Scientist: The target is a transcriptional coactivator p15 (PC4) C-terminal domain-containing protein from Leptospirillum sp. Group III, possibly just one domain of it: MNDLQQKASELRSTLPKTGGGTAPVDQGIRLATFQRPEGELRLTWNTYEGRPYIRFQLWSKGEDGSFWPVKGQGFTIKIKELPDLAEGVSRALDMALKETASNPPTPRSSFEGTDLF

The starting design is a 75-residue minibinder: MSDDDDDDELIALALALIEIFILVLKEKGHEKAEEAEEMLEEMLKEFKKGKISRKTKIRILKKYLEYLQKIAKKM

Structure prediction before any mutation:
Amino acid sequence: MNDLQQKASELRSTLPKTGGGTAPVDQGIRLATFQRPEGELRLTWNTYEGRPYIRFQLWSKGEDGSFWPVKGQGFTIKIKELPDLAEGVSRALDMALKETASNPPTPRSSFEGTDLF
Amino acid sequence: MSDDDDDDELIALALALIEIFILVLKEKGHEKAEEAEEMLEEMLKEFKKGKISRKTKIRILKKYLEYLQKIAKKM
Repeated sequence: MNDLQQKASELRSTLPKTGGGTAPVDQGIRLATFQRPEGELRLTWNTYEGRPYIRFQLWSKGEDGSFWPVKGQGFTIKIKELPDLAEGVSRALDMALKETASNPPTPRSSFEGTDLF
Repeated sequence: MSDDDDDDELIALALALIEIFILVLKEKGHEKAEEAEEMLEEMLKEFKKGKISRKTKIRILKKYLEYLQKIAKKM
């Protein structure tokens, strides 16, 4: 009888059917992972019918250590929206630098500005 | 949550966005795609050495993201 429970567990780990079974494969290219108490927030590069898109999706960690997508806790970013996202991230980077001073401590030199990277 | 953890997540997000821009440049066959990828590889090597402060990483990432935004702009 113990053998049947173990075989059932192994079978669940191989079948794509229930939340306790085989963990779904994230088809996207993983760009970043952010740790969350309930699991992790994944940022992936994806393609649908030849069209690329970006996805943020929360994945929860089961007791067996597998990850499952959390329904309703994800969203897509279209490639044409990337300039606006980049502007937002750039503003966040500025705000992180400002936390330590009322005047940004970054020196204004030509080297830092543009050219010799 | 510490401010250090928030900065680390912001750094990871900025790196991912840089990778996304490079993937877009590659998808479009942009002439700058290879140069941009080489710049990212060099930056990641320097970041992995562990001698660059978190604030300096943020400054570098901001400048590189600005560079990529200029390339991706149609103007």

Where do they meet?

Colleague: The binder's first helix lies against target strand residues, including L31, F34, R36 and W45. Its first and third helices share a largely hydrophobic helical face of the target, from I79 to L97. All the structures here, and every gain, loss or tie, are computed estimates rather than measurements.

Scientist: What does A12→K do in the first helix?

Colleague: It is predicted to strengthen binding. Alanine only grazes the target's A32 and F34, while lysine rests against F34 and hydrogen-bonds to the T33 backbone. Its long stem and polar tip seem to suit this strand. This mutant becomes the running best.

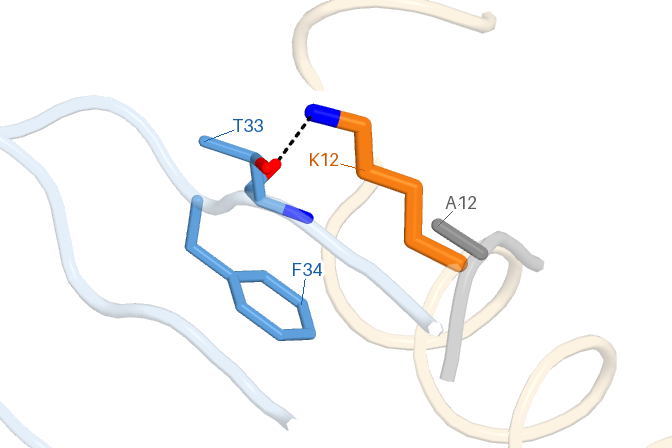
Binder A12→K beside target T33 and F34, with the old side chain gray, the new one orange and target residues blue. In every panel, a dashed line is a polar contact in that particular model; some don't hold up in repeat predictions, and the text doesn't count them.

Scientist: And E9→K, a turn earlier?

Colleague: Predicted affinity falls. Glutamate lies against the target's F34 and forms a salt bridge with its R36. Lysine loses the bridge, hardly reaches F34 and puts a positive charge near an arginine, which probably explains the drop. E9 stays.

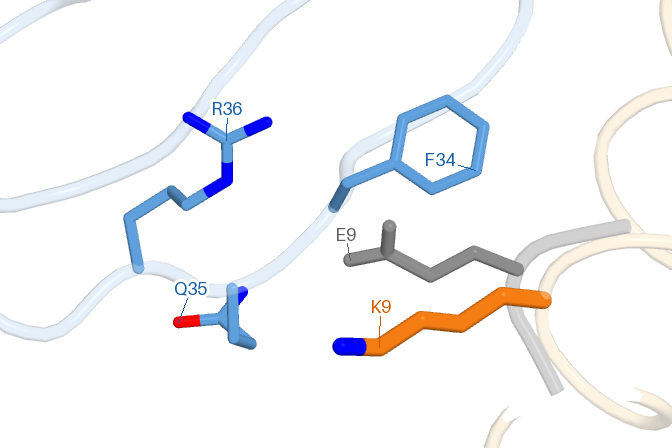
Binder E9→K with target F34, Q35 and R36.

Scientist: How about L10→W + K55→A?

Colleague: The modelled interaction gets weaker, so neither is kept. Binder L10 touches target A92 and L93, but tryptophan retains only A92, and binder A14 also loses L93. Position 55 has only glancing contacts either way. I suspect the bulky ring, though it isn't tested alone.

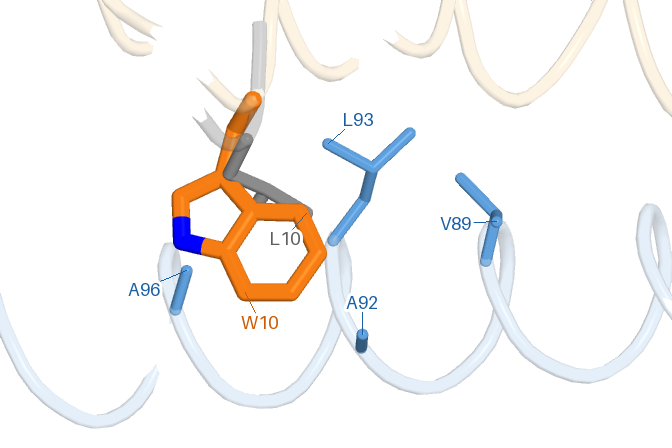
Binder L10→W with target V89, A92, L93 and A96.

Scientist: What about E9→H + L17→I?

Colleague: That pair is predicted to weaken binding. Histidine keeps the target's F34 but not the bridge to R36. Isoleucine, branching closer to the backbone than leucine, holds target L85 and A86 but misses V89. Either loss could matter.

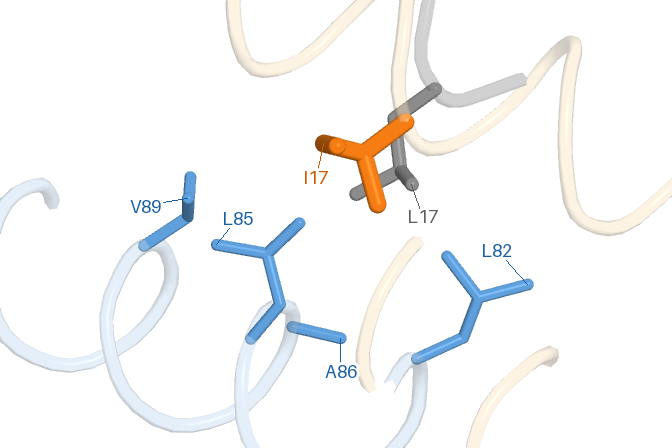
Binder L17→I with target L82, L85, A86 and V89.

Scientist: And E9→M + I58→V?

Colleague: Predicted affinity falls sharply. Valine, in the third helix, still meets target L93 and L97, and methionine still meets F34. The clearest loss is the bridge to R36, though the smaller valine may contribute.

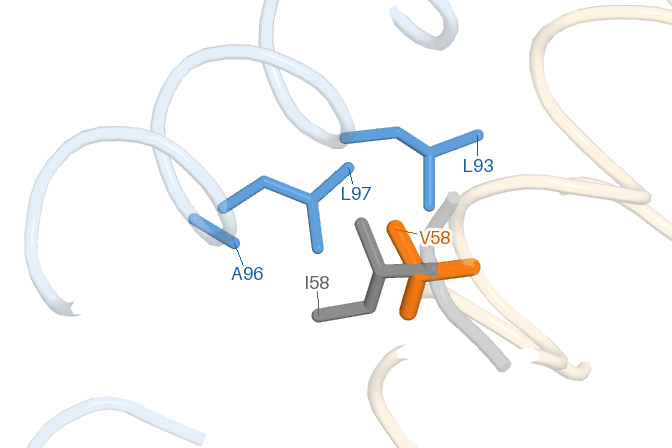
Binder I58→V with target L93, A96 and L97.

Scientist: What comes of E9→I + S53→L + L65→T?

Colleague: The modelled interaction gets much weaker. The bridge to target R36 goes again. Binder L65 sits against target V89 and S90, whereas the shorter, more polar threonine merely brushes A86 and L93. Loop position 53 stays clear of the target, so the other replacements are likelier causes.

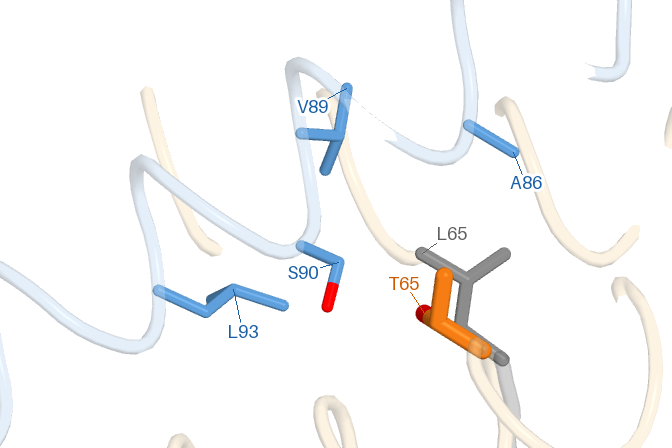
Binder L65→T with target A86, V89, S90 and L93.

Scientist: Does K73→R, near the binder's end, change anything?

Colleague: Predicted affinity is about the same. Lysine has no lasting contact, and arginine reaches the target's P83, apparently too little to matter. The running best still carries only A12→K.

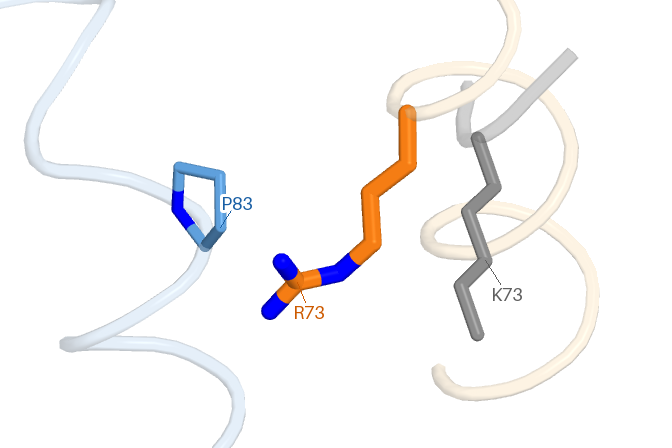
Binder K73→R with target P83.

Scientist: And S53→N + K55→T + K62→S?

Colleague: The modelled interaction holds level, and the mutant is set aside. Position 53 remains off the target, and 55 still skims target L97 and T100. Serine at 62 gives up lysine's salt bridge with target D94 and touches L93 instead, suggesting that this bridge is dispensable.

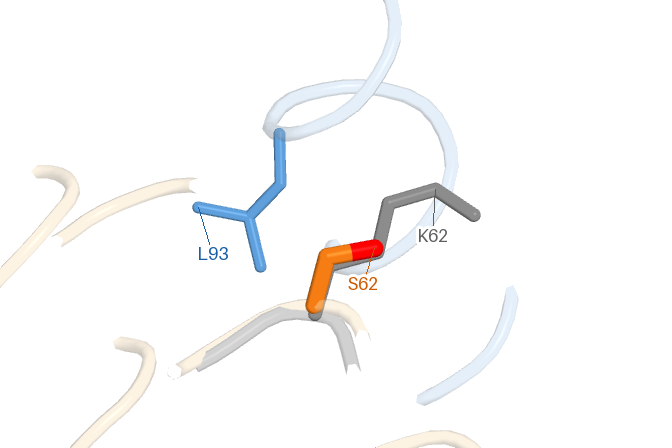
Binder K62→S with target L93, the old binder laid onto the new pose.

Scientist: What about Q69→I + K73→R?

Colleague: Predicted affinity rises, making this the running best. Isoleucine keeps glutamine's contact with target A86 and adds E87. R73 now forms salt bridges with target D84 and E87 as well as touching P83, and binder E66 hydrogen-bonds to target S90. Since arginine alone makes no clear difference, isoleucine appears necessary, perhaps helping to seat R73 beside the acidic patch.

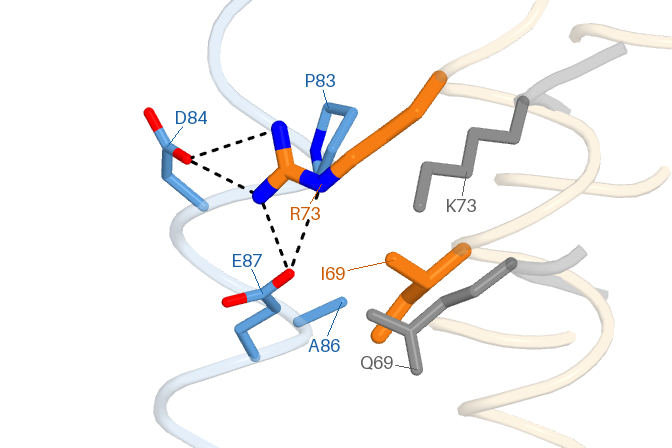
Binder Q69→I + K73→R with target P83, D84, A86 and E87.

Scientist: How does I58→M fare?

Colleague: Predicted binding is essentially unchanged. Methionine adds target A96 to L93 and L97, but binder L65 loses target A86 and S90, possibly offsetting that. I58 stays.

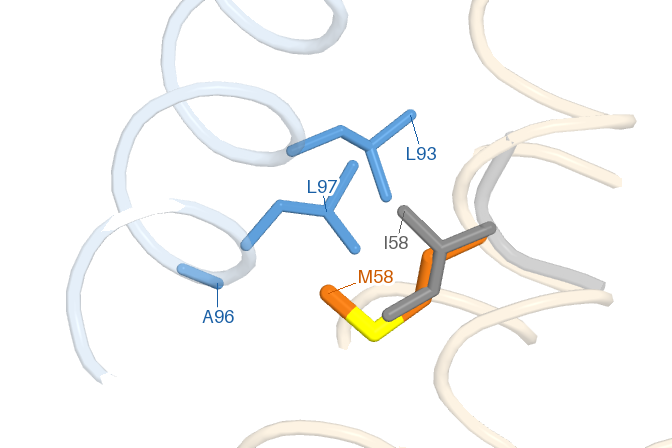
Binder I58→M with target L93, A96 and L97.

Scientist: And I20→Y + L23→Y + L65→E?

Colleague: Together they are predicted to weaken binding greatly. Y20 hydrogen-bonds to the backbone of target P52 and Y53 but loses L31, while Y23 keeps W45. Glutamate at 65 retains only target V89, placing a charge against a hydrophobic surface. Binder L17, V24 and E66 also lose contacts. Crowding and the misplaced charge are both plausible causes.

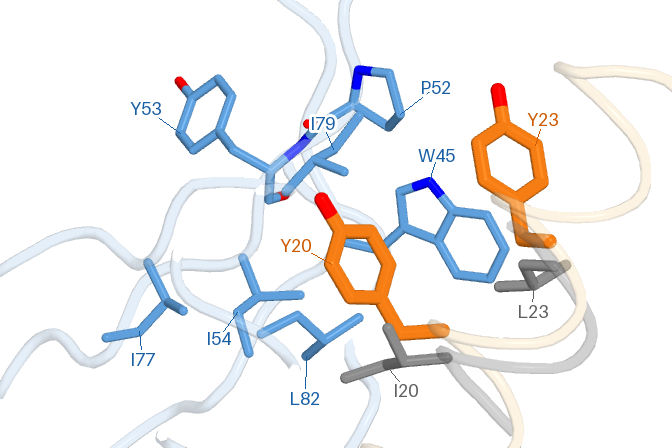
Binder I20→Y + L23→Y with target W45, P52, Y53, I54 and L82.

Scientist: What happens with E9→L + R73→L?

Colleague: Predicted affinity falls steeply. The leucines keep touching target F34 and P83, respectively, but cannot form salt bridges with R36, D84 or E87. Hydrophobic contact seems a poor substitute for charge pairing, though the two effects can't be separated.

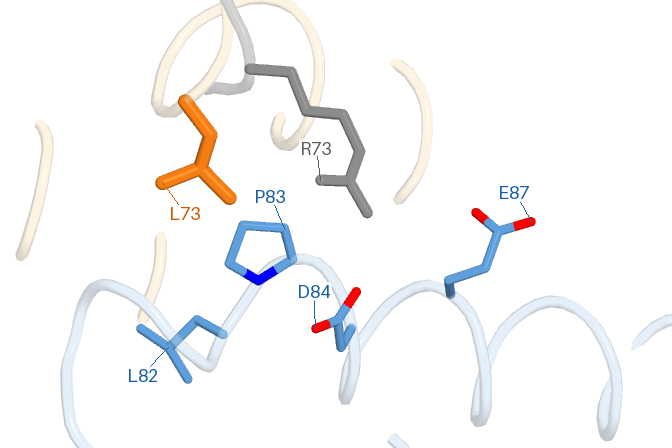
Binder R73→L with target L82, P83, D84 and E87.

Scientist: And L17→A + V24→M?

Colleague: The modelled interaction gets weaker. Alanine no longer reaches target L85, A86 or V89, probably leaving a gap mid-interface. Methionine keeps target I79 and trades W45 for L82. The running best stands.

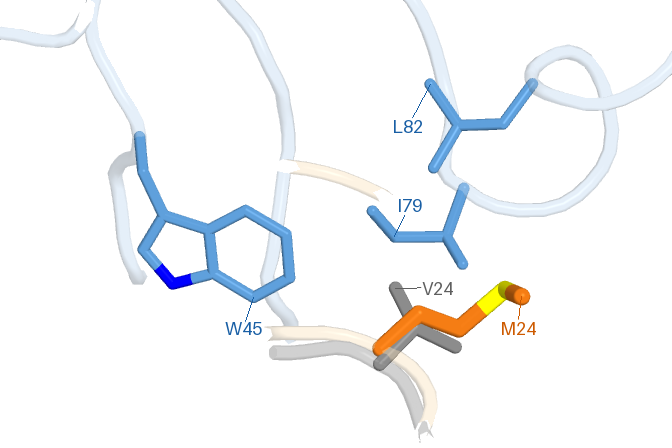
Binder V24→M with target W45, I79 and L82.

Scientist: What about I20→A + L23→I + K55→R?

Colleague: This combination is predicted to strengthen binding and becomes the running best. Alanine keeps target W45 and L82 while giving up L31 and I54, and I23 stays against W45. R55 hydrogen-bonds to the backbone of target L97, a residue lysine simply leans on. Binder A16 gains target L31, though V24 loses I79. A smaller residue at 20 may let the helix settle, or the new bond may help; no replacement can be credited alone.

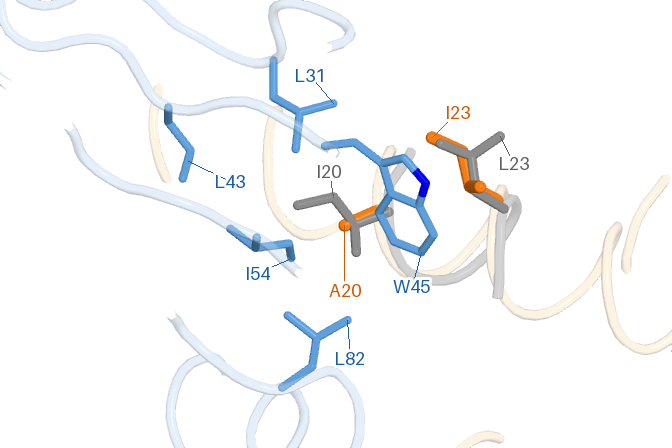
Binder I20→A + L23→I with target L31, L43, W45, I54 and L82.

Scientist: And D3→M + A16→G?

Colleague: Predicted affinity barely moves. Position 3 has no persistent contact before or after, and glycine loosens alanine's contact with target L31 at no evident cost. Neither is kept.

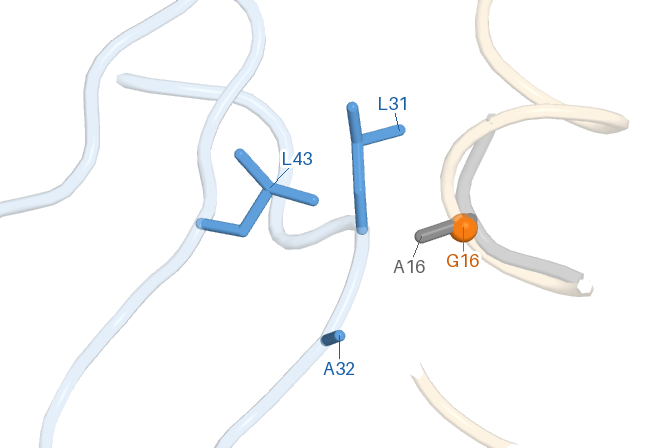
Binder A16→G with target L31, A32 and L43.

Scientist: What does A16→K do?

Colleague: The modelled interaction gets far weaker. The complex can't be placed reliably, so lysine's contacts are unknown. Alanine sits against target L31, and my inference is that a long, charged side chain doesn't fit there.

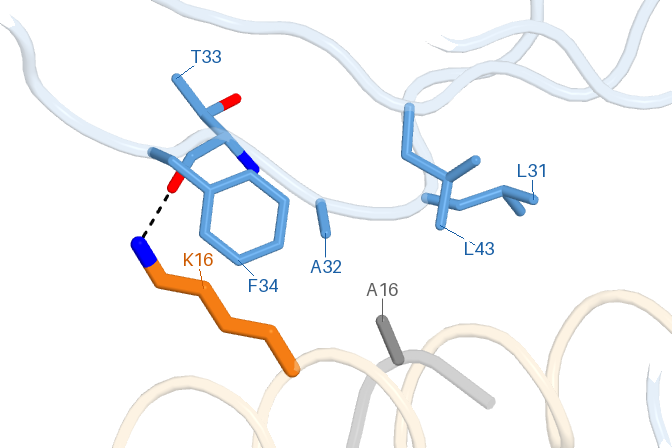
Binder A16→K with target L31, A32, T33, F34 and L43.

Scientist: How about D3→M + A16→G + F47→N?

Colleague: Predicted binding stays about level. M3 now touches target E99, G16 only grazes L31, and position 47, in the second helix, stays away from the target. Nothing carries forward.

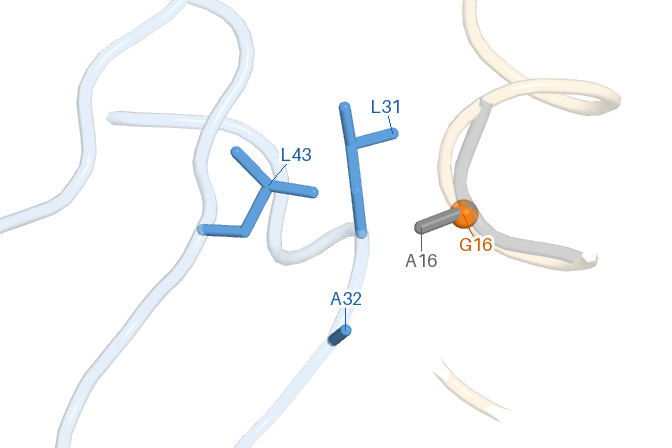
Binder A16→G with target L31, A32 and L43.

Scientist: And A16→G alone?

Colleague: Again, predicted affinity is much the same. Contact with target L31 fades, so staying small seems to matter more than alanine's methyl group. A16 remains.

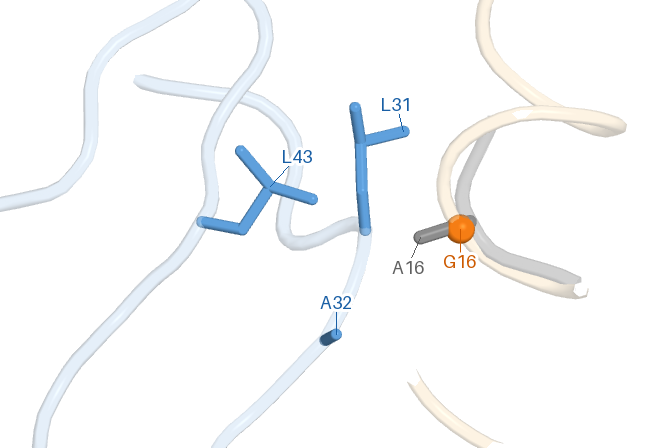
Binder A16→G with target L31, A32 and L43.

Scientist: Which design is best overall?

Colleague: The one carrying A12→K + I20→A + L23→I + K55→R + Q69→I + K73→R. It is predicted to bind far more strongly than the start, with a confidently modelled interface. Its sequence is: MSDDDDDDELIKLALALIEAFIIVLKEKGHEKAEEAEEMLEEMLKEFKKGKISRRTKIRILKKYLEYLIKIARKM

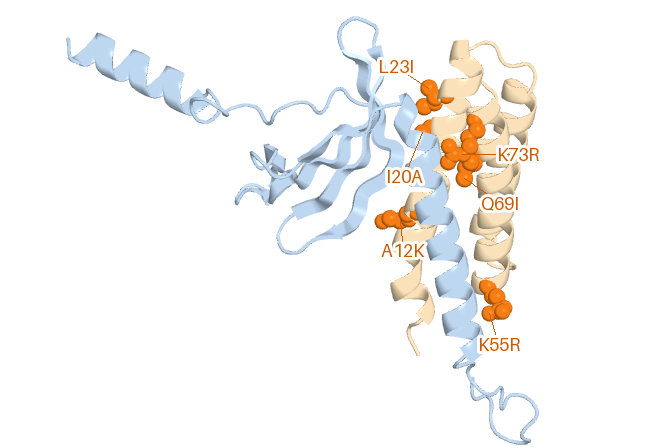
The final complex, with the target pale blue, the binder pale orange and side chains that differ from the start as orange spheres.

Scientist: So what does this target want from a binder?

Colleague: The predictions favor a hydrophobic center with matched charges around it. Binder L10, L13, L17, F21, I58 and L65 cover the target's helical face, with L13 also reaching F34 and F56. Position 16 should stay small beside target L31, and A20 with I23 suits the surface around W45.

At the edges, they favor glutamate at 9 for target R36, lysine at 12 for the T33 backbone, and isoleucine at 69 together with arginine at 73 for the patch around D84 and E87. R55 can bond to the target's L97 backbone, though its own contribution is uncertain. Binder positions 3, 47, 53 and 62 look tolerant.

Above all, avoid replacing E9, since every mutant that does so has lower predicted affinity, and avoid lysine at 16. Evidence from combined replacements also argues against large aromatics at 10 and 20, alanine or isoleucine at 17, polar residues at 65 and an uncharged residue at 73.